# Mutational analysis of a minibinder against a DUF2442 protein

The site on this DUF2442 domain-containing protein from Enterobacteriaceae poses a mixed chemical problem. Its strands carry aromatic and aliphatic side chains among charged ones, and its helical portion includes small alanine and serine residues. A binder must displace water from this surface without leaving buried polar groups unpaired.

Target sequence: MCVNVMIKQVWIADAMLWVELKDCRVLGTPLTRFPRLLQANERERLQYEIFSEGVRWPVPGEEIFLTDLFSLAAASAGS

Starting minibinder, 70 residues: NNLSLSERRRRARRLAKRVFRRYFRRARKRGKSARAAAQEAFRRAKRAFRSIFGEEGASFDFAFEVSDAD

Every structure and binding outcome described here is computed rather than measured. Each step mutates the incumbent, the best design so far, and is compared with it.

## Step 1: valine in place of Ala48, proline in place of Asp68

With these mutations, the predicted interface is likely better than that of the starting design. In a binder loop, Asp68 only grazes target Cys24, whereas proline rests against Cys24 and Arg25. Position 48, in the second helix, makes no lasting contact before or after. Elsewhere, binder Arg28 gains a salt bridge to target Glu20. Proline may add packing and stiffen the loop, but neither mutation is tested alone. Both are carried forward.

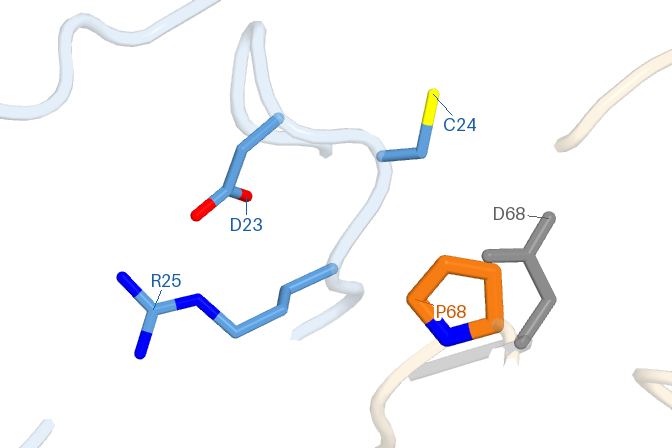
Proline (orange) in place of Asp68 (gray), with target Asp23, Cys24 and Arg25 (blue). Dashes in these pictures mark polar contacts in a single prediction; some don't hold up in repeat predictions, and the text doesn't count them.

## Step 2: isoleucine in place of Phe60

According to the prediction, this variant binds better than the incumbent. The loop phenylalanine lies against target Met16, while isoleucine merely brushes target Pro30. Binder Ala63 and Val66 gain packing on target Ala73 and Val26, respectively, although other contacts are lost. Removing the ring may let the neighboring strand settle differently. Ile60 is kept.

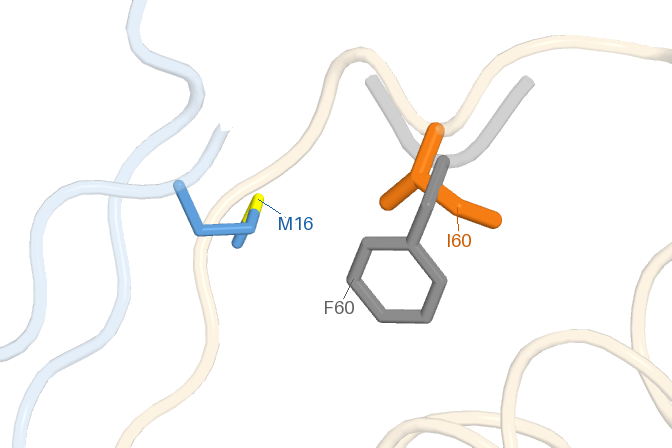
Isoleucine in place of Phe60, with target Met16.

## Step 3: asparagine in place of Gln39, valine in place of Glu65

The modelled interface is plausibly as stable as before. On the second helix, Asn39 trades a glancing contact with target Asp14 for a hydrogen bond to Trp11. On the strand, Val65 loses the salt bridge to target Arg25 but retains Leu27 and reaches Ala73. Gains and losses may cancel, and neither mutation is kept.

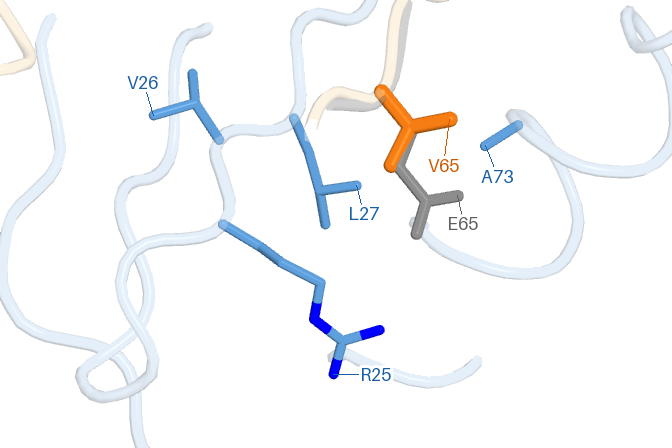
Valine in place of Glu65, with target Arg25, Val26, Leu27 and Ala73.

## Step 4: glutamine in place of Arg13

With glutamine here, predicted binding is about the same as for the incumbent. From the first helix, both residues hydrogen-bond to the backbone of target Ser76, so a neutral donor appears to serve equally well. Arg13 stays.

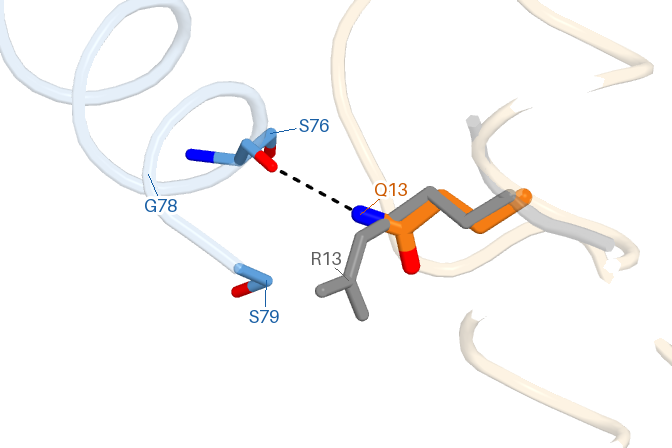
Glutamine in place of Arg13, with target Ser76, Gly78 and Ser79.

## Step 5: methionine in place of Lys17

Computed binding remains comparable. This first-helix lysine donates a hydrogen bond to the backbone of target Ser76, whereas methionine lies against Ser76 and Ala77. The packing seems to compensate for the lost bond, and the incumbent stands.

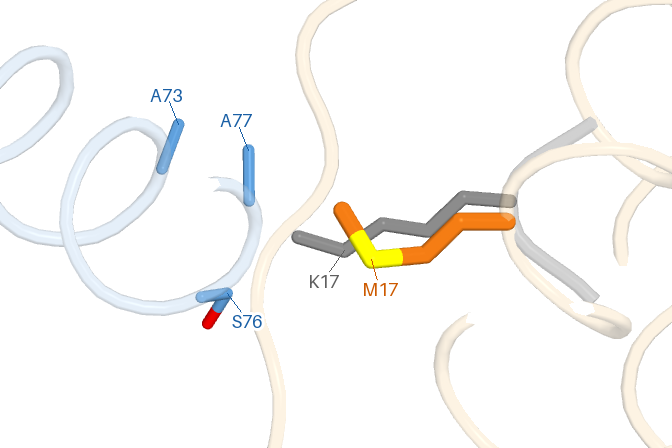
Methionine in place of Lys17, with target Ala73, Ser76 and Ala77.

## Step 6: methionine in place of Ile60

The predicted interface is likely equal to the incumbent's. Both side chains only skim target Pro30, suggesting that the earlier gain comes from removing phenylalanine rather than from a specific isoleucine contact. Ile60 remains.

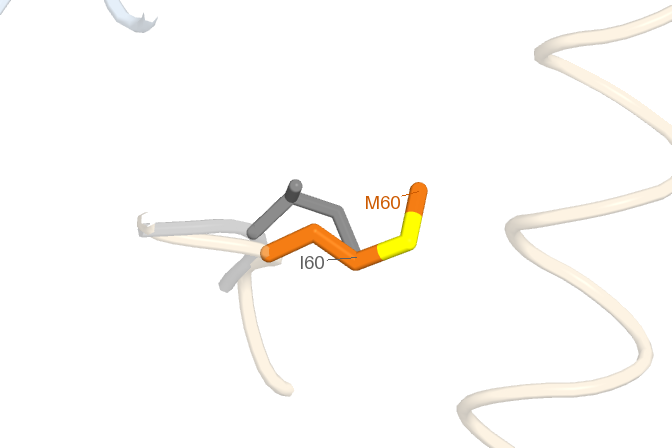
Methionine in place of Ile60, with no target residue near enough to be drawn.

## Step 7: glutamate in place of Arg13

This variant is predicted to bind no differently from the incumbent. Glutamate reverses the charge and reduces the hydrogen bond with target Ser76 to a marginal contact. That bond apparently contributes little, and the mutation is not adopted.

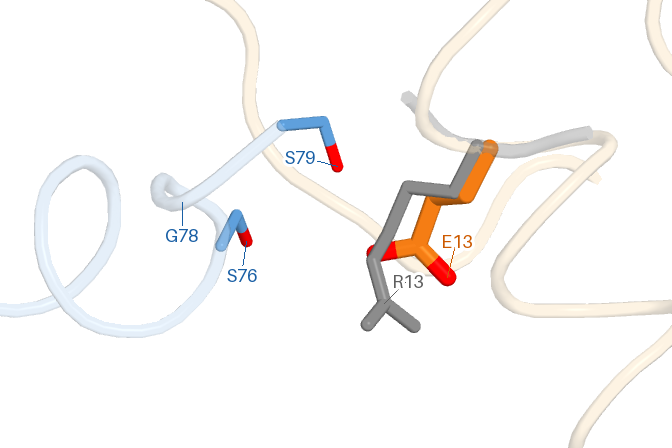
Glutamate in place of Arg13, with target Ser76, Gly78 and Ser79.

## Step 8: aspartate in place of Phe24

The modelled interface is far less stable. Phe24, on the first helix, covers target Val26, while aspartate finds no steady partner. Binder Val66, Ser67 and Pro68 also lose packing along target Cys24 to Val26. A short, charged side chain probably cannot replace the ring over this nonpolar patch. Phe24 is retained.

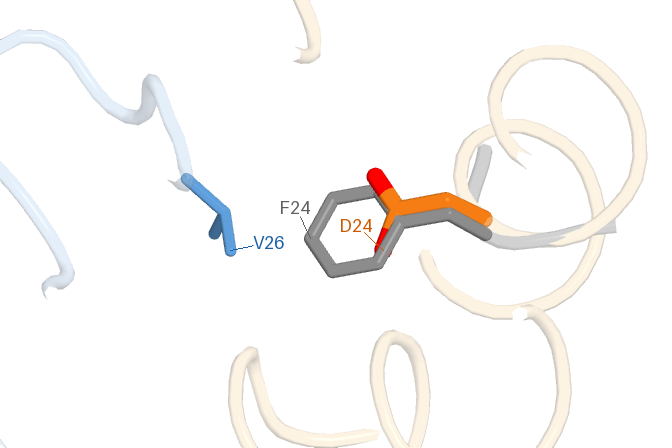
Aspartate in place of Phe24, with target Val26.

## Step 9: leucine in place of Val66

With leucine in the strand, expected binding is much weaker than for the incumbent. The backbone hydrogen bond to target Val26 survives, but packing on that residue disappears. The same packing is lost harmlessly in other steps, so the contacts do not fully explain the drop. Valine's compact, beta-branched shape may suit the strand better, and it stays.

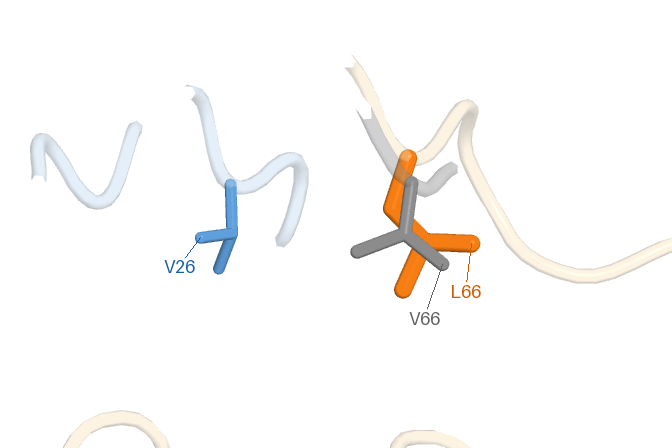
Leucine in place of Val66, with target Val26.

## Step 10: tyrosine in place of Lys17, tryptophan in place of Ala63

Predicted binding deteriorates sharply. Both positions lose their hydrogen bonds to target Ser76, and Tyr17 makes no persistent contact. Where the loop alanine sits against target Ala73, tryptophan also spreads over Leu27, Gly28, Thr29 and Leu69. Its bulk may disturb a close fit despite the wider contact, though the two mutations cannot be separated. Both are discarded.

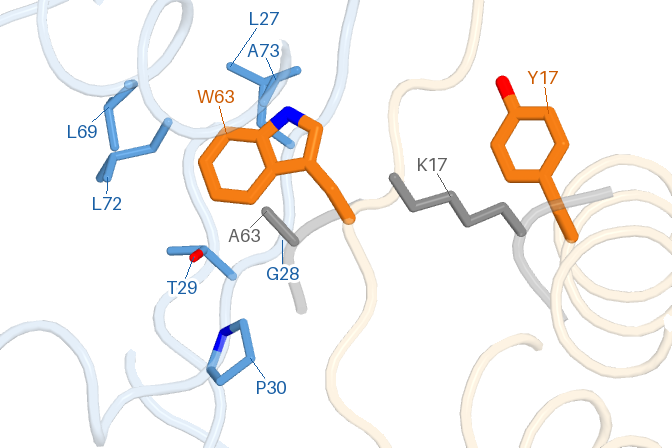
Tryptophan in place of Ala63 and tyrosine in place of Lys17, with target Leu27 to Pro30, Leu69, Leu72 and Ala73.

## Step 11: asparagine in place of Arg10, arginine in place of Phe64

The predicted interface is far worse than the incumbent's. Position 10, in the first helix, has no steady contact in either form. Phe64 lies on target Met16 and pairs its backbone with Gly28. Arginine gives up both for target Leu72, Ala73 and Ser76, and the binder shifts on the target. Loss of this strand anchor is the likelier cause, although it is not isolated. Neither mutation is kept.

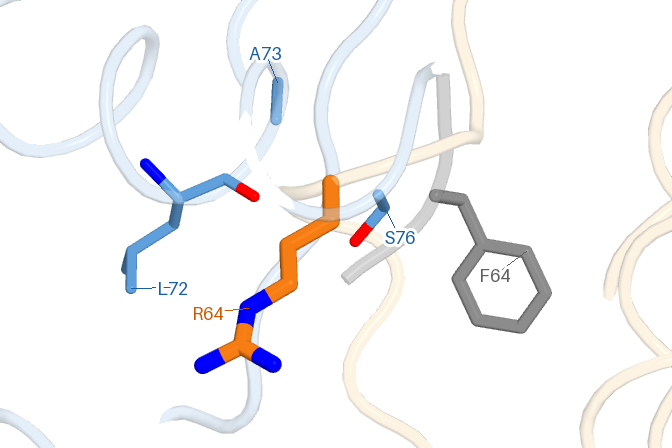
Arginine in place of Phe64, with the old binder laid onto the new pose beside target Leu72, Ala73 and Ser76.

## Step 12: tryptophan in place of Phe64

According to the prediction, this variant binds far worse than the incumbent. Backbone pairing with target Gly28 persists, but the larger ring contacts target Trp18 instead of Met16. Aromatic character alone seems insufficient, and phenylalanine's size and shape probably matter. Phe64 stays.

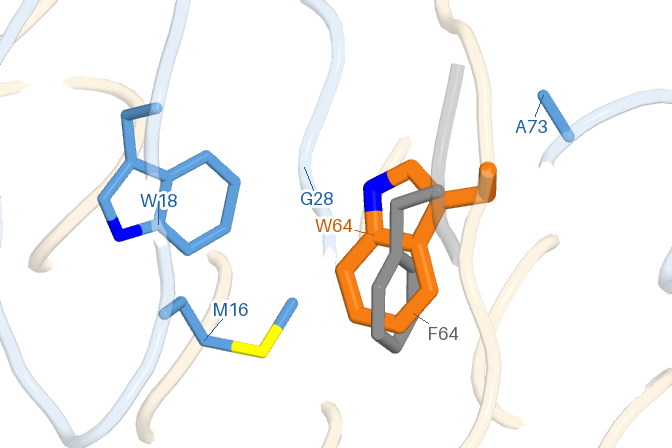
Tryptophan in place of Phe64, with target Met16, Trp18, Gly28 and Ala73.

## Step 13: lysine in place of Arg10

The modelled interface is plausibly as stable as before. The positive charge is conserved and neither side chain steadily engages the target, which fits a neutral result. The incumbent is unchanged.

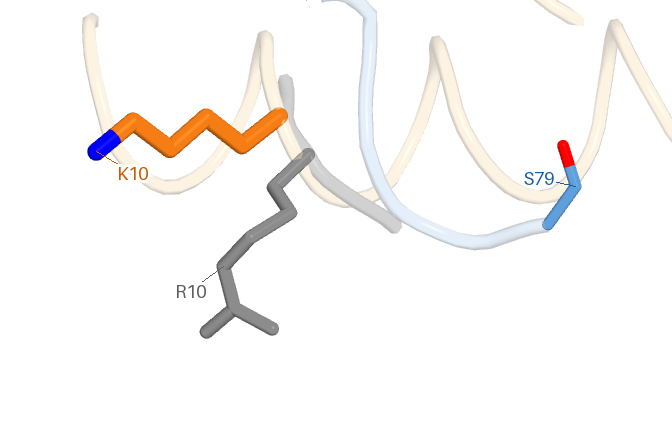
Lysine in place of Arg10, with target Ser79.

## Step 14: histidine in place of Lys46

With histidine in the second helix, computed binding is about the same. Lys46 only grazes target Asp14, and histidine has no lasting contact. Binder Arg43 forms a salt bridge with Asp14 instead, suggesting that the lysine is dispensable. The mutation is not carried forward.

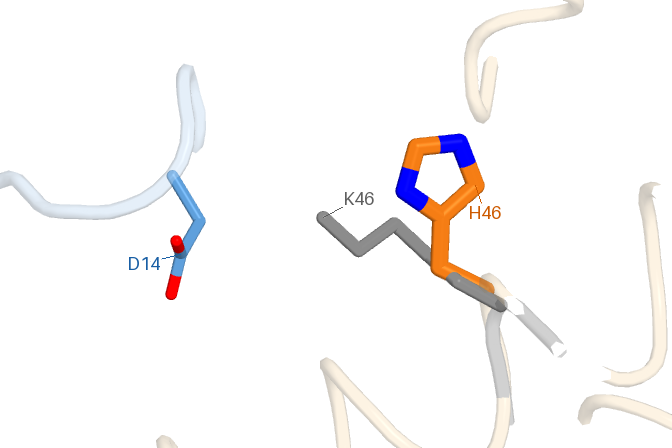
Histidine in place of Lys46, with target Asp14.

## Step 15: isoleucine in place of Lys17

Predicted binding improves. Isoleucine exchanges the hydrogen bond to target Ser76 for packing against it, and binder Arg13 gains a hydrogen bond to the backbone of target Ser79. Methionine also packs here without benefit, so isoleucine's branched, less flexible shape may matter more than hydrophobicity alone. Ile17 joins the incumbent.

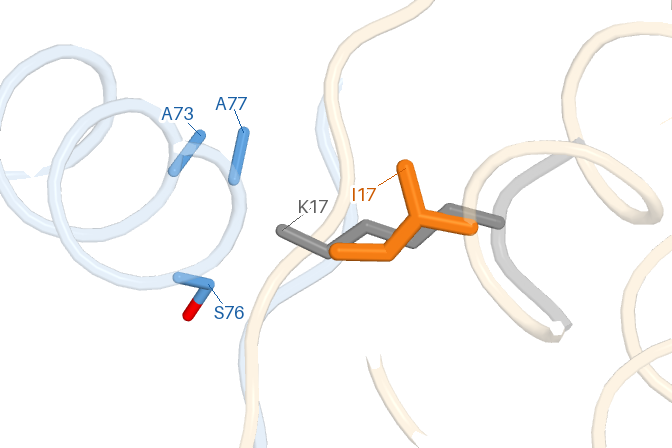
Isoleucine in place of Lys17, with target Ala73, Ser76 and Ala77.

## Step 16: glutamine in place of Arg13, leucine in place of Glu65

The predicted interface is likely equal to the incumbent's. Gln13 preserves hydrogen bonding to target Ser76 and Ser79. Leu65 replaces the salt bridge to target Arg25 with packing and still meets Leu27 and Phe70, so nonpolar contact may substitute for the charge pair. Neither mutation is adopted.

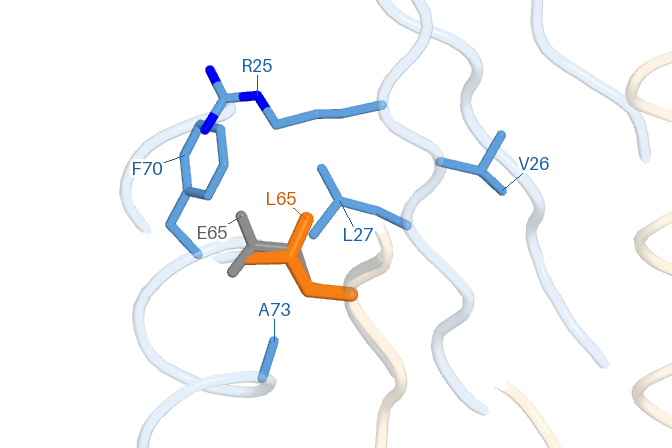
Leucine in place of Glu65, with target Arg25, Val26, Leu27, Phe70 and Ala73.

## The resulting design

The best design is that of step 15, with isoleucine in place of both Lys17 and Phe60, valine in place of Ala48 and proline in place of Asp68. It is predicted to bind far better than the starting design, and its interface is modelled with confidence.

Final sequence: NNLSLSERRRRARRLAIRVFRRYFRRARKRGKSARAAAQEAFRRAKRVFRSIFGEEGASIDFAFEVSPAD

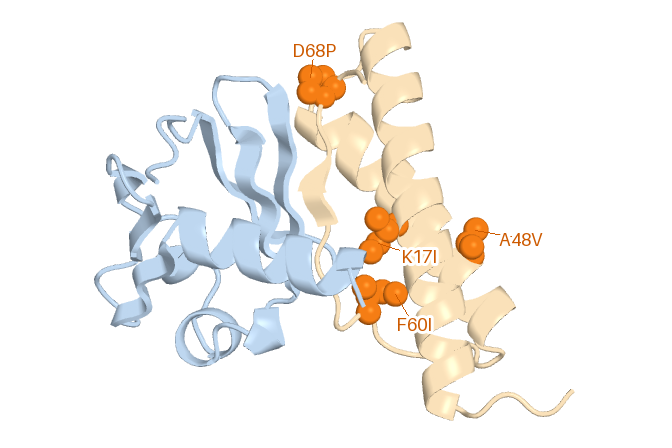
The final complex, with the target in pale blue, the binder in pale orange and side chains that differ from the start as orange spheres.

## What this target wants from a binder

The predictions favor a binder strand whose positions 64 and 66 pair with the backbone of target Gly28 and Val26, with phenylalanine at 64 against target Met16 and valine at 66. They also favor nonpolar cover for target Val26, supplied by binder Phe24. Binder Phe20, Ala38 and Phe42 surround target Trp18, although no step tests them.

Around this core, the models prefer isoleucine at 17 against target Ser76, isoleucine or methionine over phenylalanine at 60, and Pro68 together with Val48. Positions 10, 13, 39, 46 and 65 appear more permissive.

The mutations to avoid, on these predictions, are aspartate at 24, leucine at 66 and tryptophan at 64. Arginine at 64 and tryptophan at 63 are also suspect, though each is tested only alongside another mutation, so a small residue at 63 beside phenylalanine at 64 remains the safer choice.